# Reshaping a minibinder against a DUF4286 family protein

The target was a DUF4286 family protein from a Pseudomonadota bacterium. Its site spanned helices, strands and adjoining loops, offering hydrophobic side chains, charged groups and exposed backbone to a 69-residue minibinder.

Target sequence: MQFIIRFDILPGKMQELDTYLEQEMIPYWTSHKEVRSVEVFEDAFIGWPERMLVVEVDDLSCLERILASPQTRQMKERFTSYATDIQTQIVERIFQKKSA

Starting binder sequence: NPPPSRALLRLLEKYSPVQIARVLWLAHEAFAGDDEARLDRGIESIKQAAGTEEASRQVDDFMRRARAQ

Co-folded model of the target and the binder:
């Protein structure tokens, strides 16, 4: 199951946001044993979302526990000082085929 | 109203409508901020997929309590 956070960067905050993502946000998520991976993407062509954070978790219960924690609330308060137009999504894989 | 997603129907096999609504609310409060339209769409999808008046009432009661915080 993946938790996706899509967002833009507040004007003039790109360096601060990218530093925050690398040094604080990614380590926060990966510090949880229920988190399998964390990836950050930059938009290549469209212009929105300028960034996308993708967190792979074991299941909905794991996501619930992490999101309910006081530490996640503190991360949100800092995140919103750098980011805008934030949208989240919870997704499950329904199809998968690997190319050899 | 679009039909319930395959993902949501799978979640309802494991979790109650209220628990799914709570996670949607937590994600909204943690990161989504002011996008009430997306939250409302998700809540309506949960109620529709659960398909009973009892589930709708329980989800609505949860959301009312959560927003009153």
């Amino acid at each position: 199951m993946q938790f996706i956070i899509r967002f833009d960067i507040l004007p003039g905050k790109m360096q601060e946001l990218d530093t925050y993502l690398e040094q604080e946000m990614i380590p926060y998520w990966t510090s949880h044993k229920e988190v399998r991976s964390v990836e950050v993407f930059e938009d290549a062509f469209i212009g929105w979302p300028e960034r996308m954070l993708v967190v792979e978790v074991d299941d909905l219960s794991c996501l619930e526990r992490i999101l309910a924690s006081p530490q996640t609330r503190q991360m949100k308060e800092r995140f919103t000082s750098y980011a805008t137009d934030i949208q989240t999504q919870i997704v499950e894989r329904i199809f998968q085929k690997k190319s050899a | 109203n679009p039909p319930p997603s395959r993902a949501l129907l799978r979640l309802l096999e494991k979790y109650s409508p209220v628990q799914i609504a709570r996670v949607l609310w937590l994600a909204h409060e943690a990161f989504a901020g002011d996008d009430e339209a997306r939250l409302d769409r998700g809540i309506e999808s949960i109620k529709q997929a659960a398909g009973t008046e009892e589930a709708s009432r329980q989800v609505d009661d949860f959301m009312r309590r959560a927003r009153a915080q």

Every structure and outcome here reflects a prediction model's assessment of the interface rather than a laboratory measurement. Each candidate was made from, and compared with, the best design so far, called the template. Residues belong to the binder unless identified as the target's.

## Candidate 1

The swaps p.Leu11Val + p.Ala32Ser + p.Asp35Arg brought a large predicted loss. Leu11, in the first helix, had rested against target Met1 and Leu60, while loop residues Ala32 and Asp35 only grazed the site. Valine's shorter reach may have weakened that packing, but the model could not place this candidate reliably, leaving the cause uncertain. The starting design remained the template.

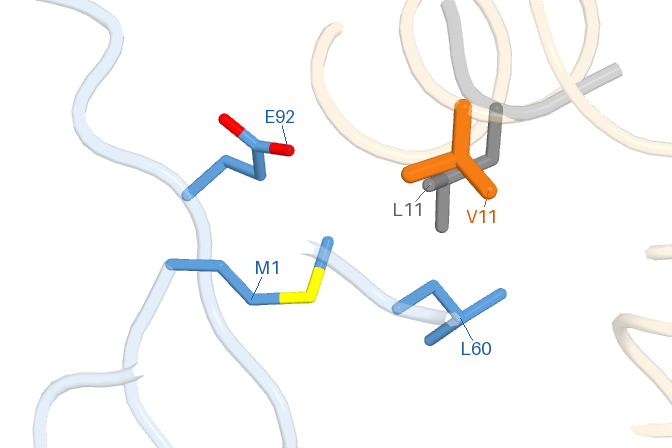
The p.Leu11Val swap, with the old side chain gray, the new one orange, and target Met1, Leu60 and Glu92 blue. In every panel, a dashed line is a polar contact in that particular model; the text follows the consensus of the predictions, so the two can differ.

## Candidate 2

With p.Pro3Ala + p.Gln19Phe + p.Ala32Gly, the design was more likely to bind, by the model. In the second helix, Gln19 had hydrogen-bonded to target Glu64; Phe19 instead lay across target Leu60, Ser61 and Glu64. Position 3 made no lasting contact, and position 32 stayed peripheral. The ring's broader coverage plausibly explained the gain, although it was not tested alone. All three swaps entered the template.

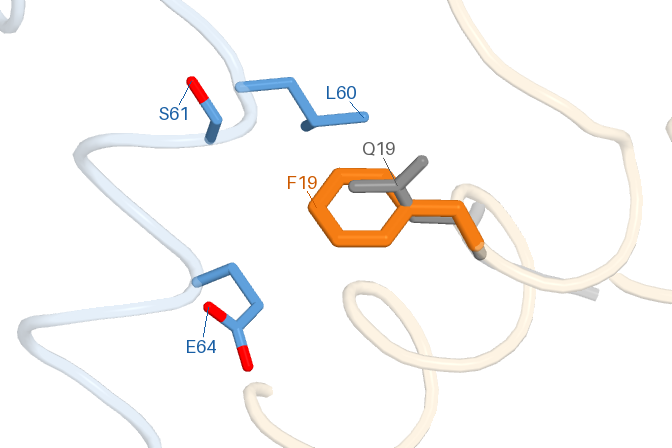
The p.Gln19Phe swap beside target Leu60, Ser61 and Glu64.

## Candidate 3

Combining p.Val23Tyr + p.Ala30Glu + p.Asp34Gln was predicted to diminish binding greatly. Val23, in the second helix, had nestled among target Leu60, Leu63 and Glu64, whereas Ala30 made only glancing contact and Asp34 nothing steady. No dependable binding arrangement emerged. Tyrosine may have been too large for valine's space, and the template was unchanged.

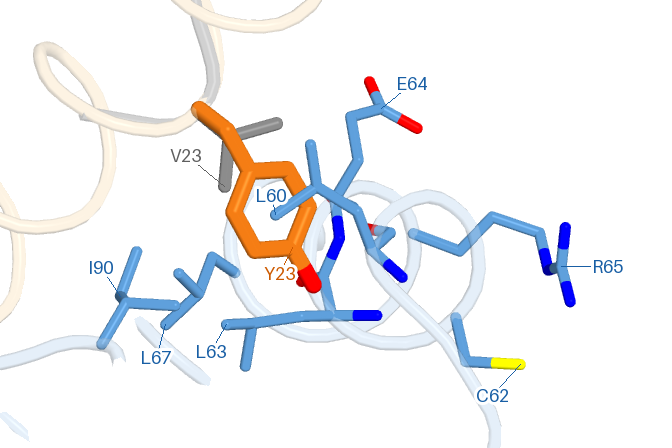
The p.Val23Tyr swap, overlaid on the earlier design's pose, near target Leu60, Leu63, Glu64 and Leu67.

## Candidate 4

A large predicted loss followed p.Tyr15Ala + p.Val23Thr + p.Glu29Leu, and none was kept. Removing the Tyr15 ring left that loop position scarcely reaching target Leu60. Leu11 also lost that partner, and Ala7 separated from target Glu92. Thr23 preserved valine's contacts, and Leu29 retained the backbone hydrogen bond to target Lys76, making the missing ring the likeliest cause.

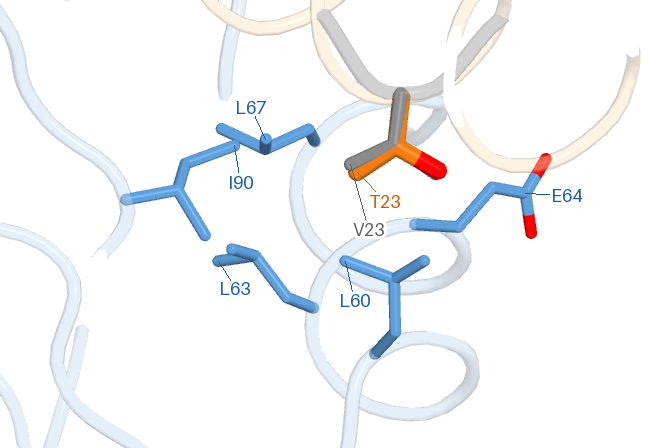
The p.Val23Thr swap among target Leu60, Leu63, Glu64, Leu67 and Ile90.

## Candidate 5

The pair p.Phe31Val + p.Gly33Ser was predicted to boost binding and joined the template. At the end of the second helix, Val31 kept phenylalanine's contacts with target Phe3, Ile5, Phe79 and Thr88, gave up target Trp29, Leu67 and Thr72, and reached target Ile86. In the loop, Ser33 hydrogen-bonded to the backbone of target Ile86, where glycine had made no steady contact. Glu29 also gained a salt bridge with target Lys76. These polar links may have outweighed the reduced packing.

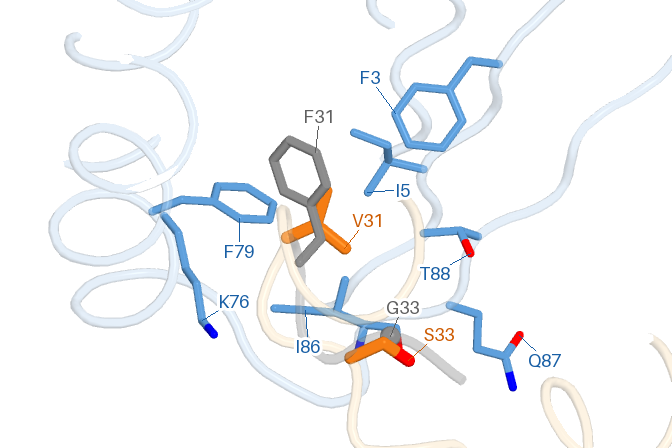
The p.Phe31Val + p.Gly33Ser swaps with target Phe3, Ile5, Phe79, Ile86 and Thr88.

## Candidate 6

Introducing p.Val23Thr + p.Ala27Ser + p.His28Phe, all in the second helix, yielded a predicted gain. Thr23, similar to valine in shape, stayed against target Leu60 and Glu64 but left target Leu63. Ser27 kept alanine's contact with target Phe3, adding target Ile90 and a backbone hydrogen bond to target Thr88. Phe28, like histidine, only brushed target Thr88. Closer seating against the strands may have helped, although Val31 lost target Phe79 and Ile86. This candidate became the template.

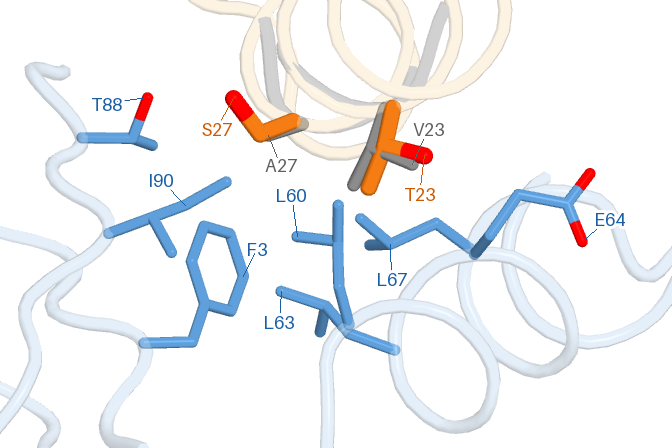
The p.Val23Thr + p.Ala27Ser swaps facing target Phe3, Leu60, Glu64, Thr88 and Ile90.

## Candidate 7

After p.Arg22Phe + p.Leu24Ile, the design was less likely to bind, by the model. Arg22, on the second helix, had formed a salt bridge with target Glu64; phenylalanine touched that residue but could not complement its charge. Ile24 lost leucine's faint contact with target Ile90, and the Ser27 backbone bond disappeared. The lost polar pairings offered a reasonable explanation, and the template stood.

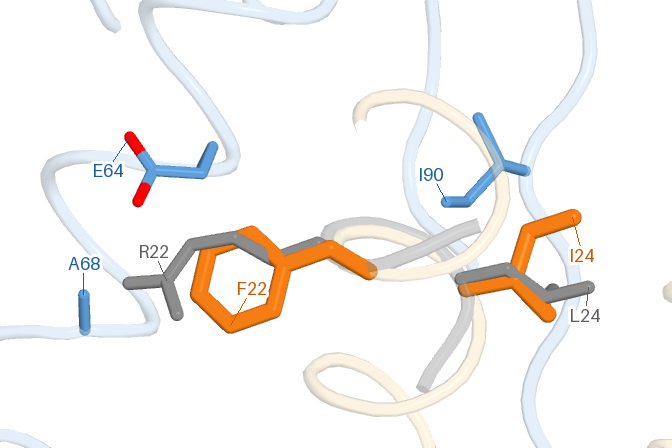
The p.Arg22Phe + p.Leu24Ile swaps near target Glu64, Ala68 and Ile90.

## Candidate 8

The set p.Arg6Lys + p.Phe19Tyr + p.Ser33Phe was predicted to diminish binding and was dropped. Lys6 still met target Ile94, and Tyr19 covered the same residues as phenylalanine. Phe33, lacking serine's hydroxyl, lost both the hydrogen bond and the packing with target Ile86. The backbone bonds from Ser27 and Glu29 also vanished, suggesting that releasing the loop disturbed the neighbouring helix.

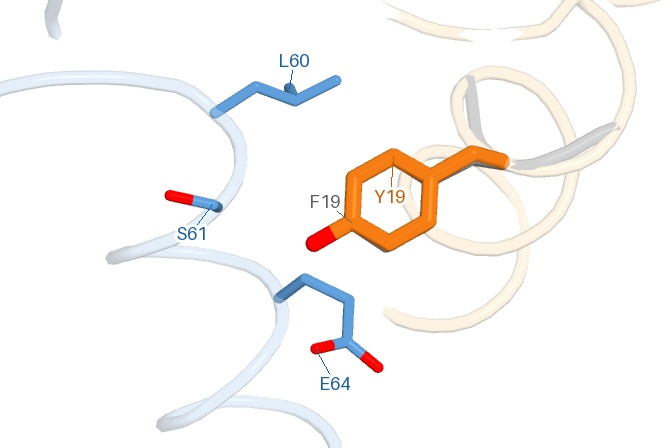
The p.Phe19Tyr swap alongside target Leu60, Ser61 and Glu64.

## Candidate 9

Together, p.Thr23Val + p.Ser27Ala + p.Glu29Pro gave a predicted loss. Val23 regained target Leu63, and Ala27 kept serine's contacts, including the backbone bond. Pro29 abandoned glutamate's salt bridge and backbone hydrogen bond with target Lys76, lying against target Ile86 and Thr88 instead. Proline lacks an amide hydrogen and may have distorted the helix end, consistent with Val31 leaving target Phe3. The template was retained.

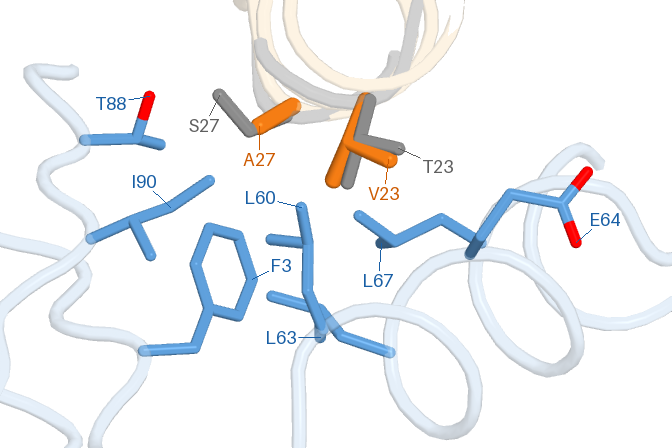
The p.Thr23Val + p.Ser27Ala swaps with target Phe3, Leu60, Leu63, Thr88 and Ile90.

## Candidate 10

By the model, p.Phe19Gln + p.Ser27Ala + p.Gly32Pro made the design far less likely to bind. Gln19 hydrogen-bonded to target Ser61 and Glu64 but no longer covered target Leu60. Ala27 added a backbone bond to target Lys76, while Glu29 lost its salt bridge there. Pro32 pressed against target Thr80, which glycine had only skimmed. Lost aromatic packing, a stiffened loop or both could have been responsible. Nothing was carried forward.

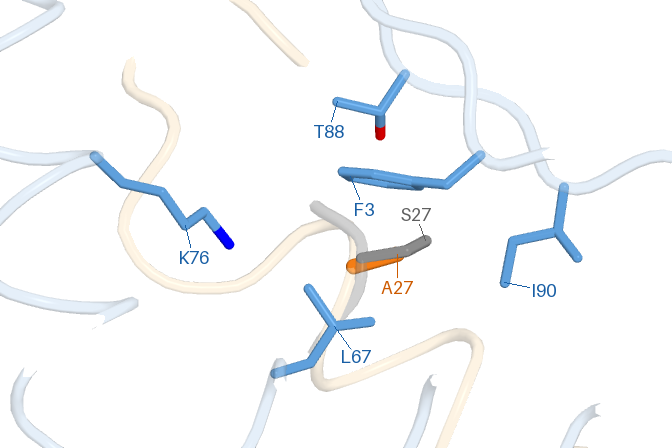
The p.Ser27Ala swap amid target Phe3, Leu67, Lys76, Thr88 and Ile90.

## Candidate 11

The swaps p.Ala7Lys + p.Glu29Tyr were predicted to diminish binding sharply. In the first helix, Lys7 added a salt bridge to alanine's contact with target Glu92, but nearby Leu11 lost target Met1. Tyr29 kept the backbone bond to target Lys76 without the charge pairing. The new salt bridge apparently could not offset those losses, and both swaps were discarded.

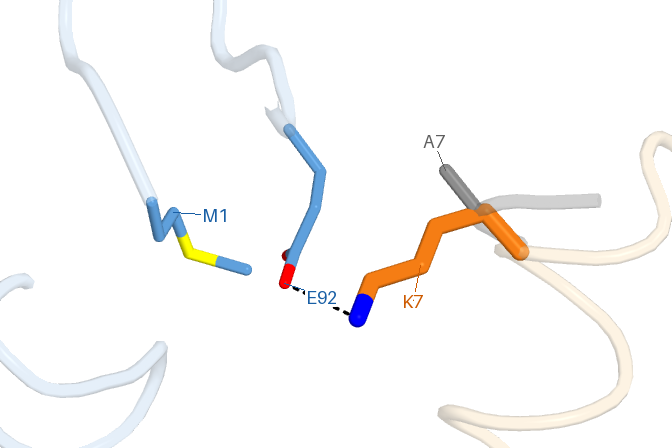
The p.Ala7Lys swap next to target Met1 and Glu92.

## Candidate 12

A predicted loss accompanied p.Lys14Asp + p.Gly32Asp + p.Ser33Val, leaving the template in place. Lys14, in the first helix, had paired with target Asp59; reversing its charge removed that contact. Asp32 settled against target Lys76 and Thr80, and Val33 against target Ile86, Gln87 and Thr88, but serine's hydrogen bond was gone. Extra loop packing seemed a poor substitute for matched polar groups.

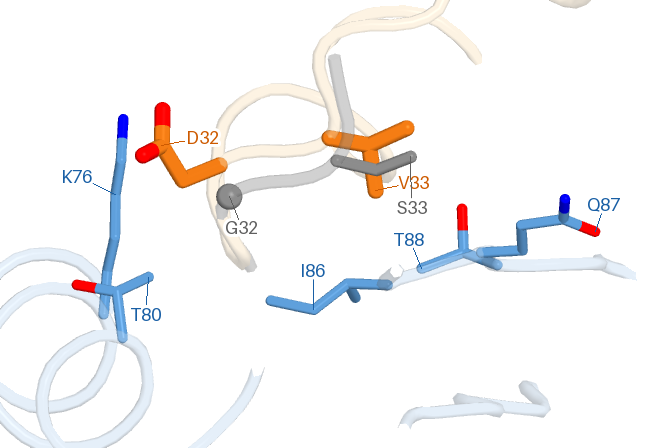
The p.Gly32Asp + p.Ser33Val swaps beside target Lys76, Thr80, Ile86, Gln87 and Thr88.

## Candidate 13

For p.Arg22Leu + p.Ser27Met, the predicted loss was large. Leu22 touched target Glu64 without arginine's salt bridge. Met27 spread across target Phe3, Thr88, Gln89 and Ile90 but forfeited the backbone hydrogen bond. Ala7, Leu11 and Tyr15 also shed contacts, suggesting that the longer side chain shifted the binder. Neither swap was adopted.

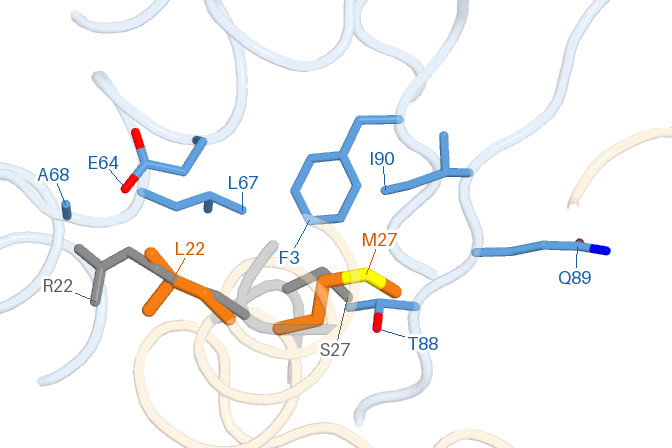
The p.Arg22Leu + p.Ser27Met swaps with target Phe3, Glu64, Thr88, Gln89 and Ile90.

## Candidate 14

The candidate carrying p.Phe19His + p.Asp35Asn + p.Arg38Glu was less likely to bind, by the model. His19 exchanged phenylalanine's broad packing for a hydrogen bond to target Glu64. Asn35 lost aspartate's hydrogen bond to target Gln87. In the third helix, Glu38 lacked arginine's donor groups and lost the bond to the backbone of target Thr88. Any of these could have contributed, and the template stayed.

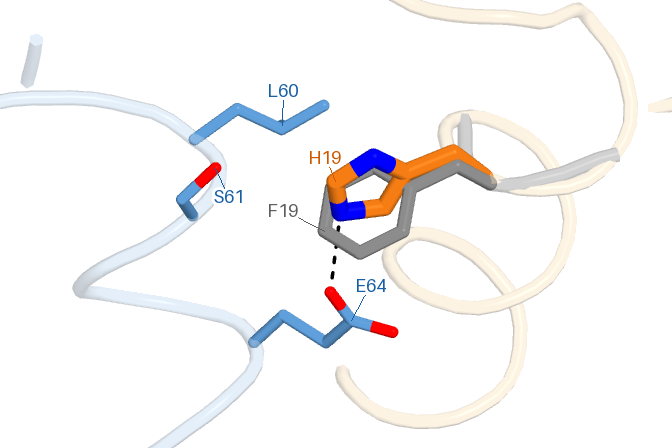
The p.Phe19His swap near target Leu60, Ser61 and Glu64.

## Candidate 15

Applying p.Arg6Lys + p.Phe19Asn + p.Phe28Met was predicted to diminish binding, so the template was kept. Lys6 lost arginine's contact with target Ile94, while position 28 remained marginal. Small, polar Asn19 hardly reached target Glu64 and left target Leu60 and Ser61, again suggesting that phenylalanine's surface coverage mattered.

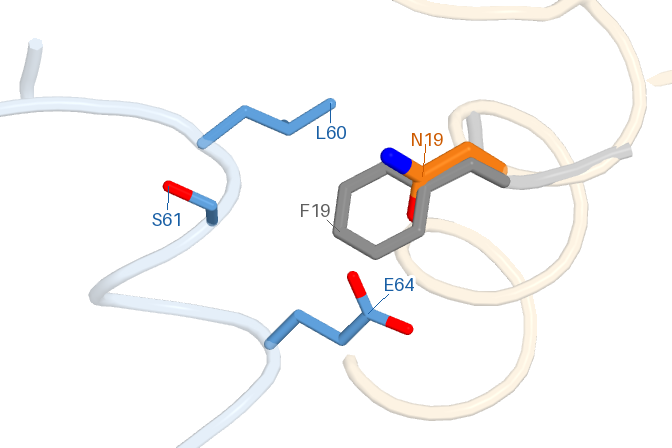
The p.Phe19Asn swap facing target Leu60, Ser61 and Glu64.

## Candidate 16

The pair p.Ala7Asn + p.Thr23Met produced a large predicted loss and was set aside. Asn7 retained little of alanine's contact with target Glu92. Met23 added target Leu63 to threonine's partners, yet Leu11 lost target Met1 and Leu60, and Tyr15 lost its packing against target Ser61. Bulk at position 23 may have wedged the first helix away.

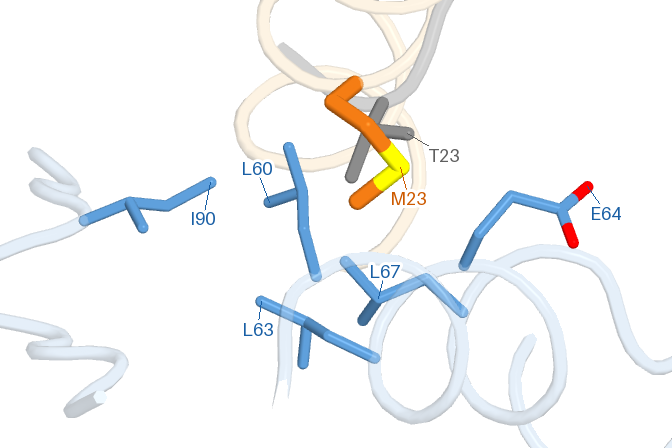
The p.Thr23Met swap among target Leu60, Leu63, Glu64, Leu67 and Ile90.

## What the predictions favored

Candidate 6 was the best overall, far more likely to bind than the starting design, by the model. It carried p.Pro3Ala + p.Gln19Phe + p.Val23Thr + p.Ala27Ser + p.His28Phe + p.Phe31Val + p.Ala32Gly + p.Gly33Ser.

Final binder sequence: NPAPSRALLRLLEKYSPVFIARTLWLSFEAVGSDDEARLDRGIESIKQAAGTEEASRQVDDFMRRARAQ

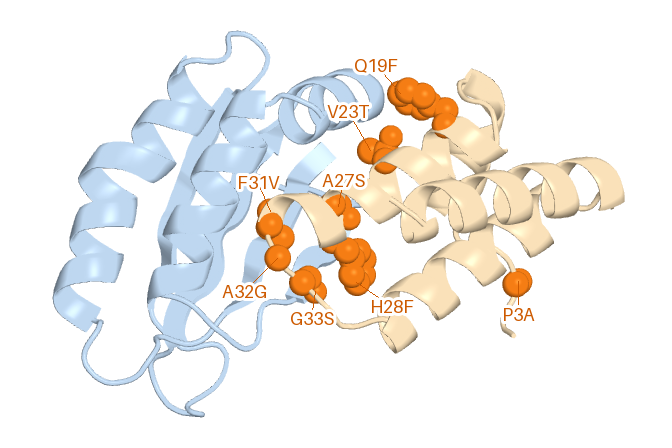
The final complex, with the target pale blue, the binder pale orange, and side chains differing from the start as orange spheres.

Because swaps came in groups, preferences at single positions remained inferences. The predictions favored hydrophobic cover over target Leu60 from Leu11, Tyr15, Phe19 and Ile20, with Leu26 against target Leu67 and Ala68. Compact residues suited the second helix's contact face: threonine or valine at 23, serine or alanine at 27, and valine at 31 against target Phe3 and Ile5.

Around that core, the favored design matched charges, pairing Lys14 with target Asp59, Arg22 with target Glu64, and Glu29 with target Lys76. Ser33 and Arg38 supplied hydrogen bonds to the target backbone, and Asp35 to target Gln87.

The predictions disfavored candidates with bulky residues at 23 or 27, polar replacements for Phe19, shortened side chains at 11 or 15, or proline at 29 or 32. Added local contact was no guarantee of a predicted gain, especially when existing salt bridges, the Ser33 hydrogen bond or the first helix's packing were lost in exchange.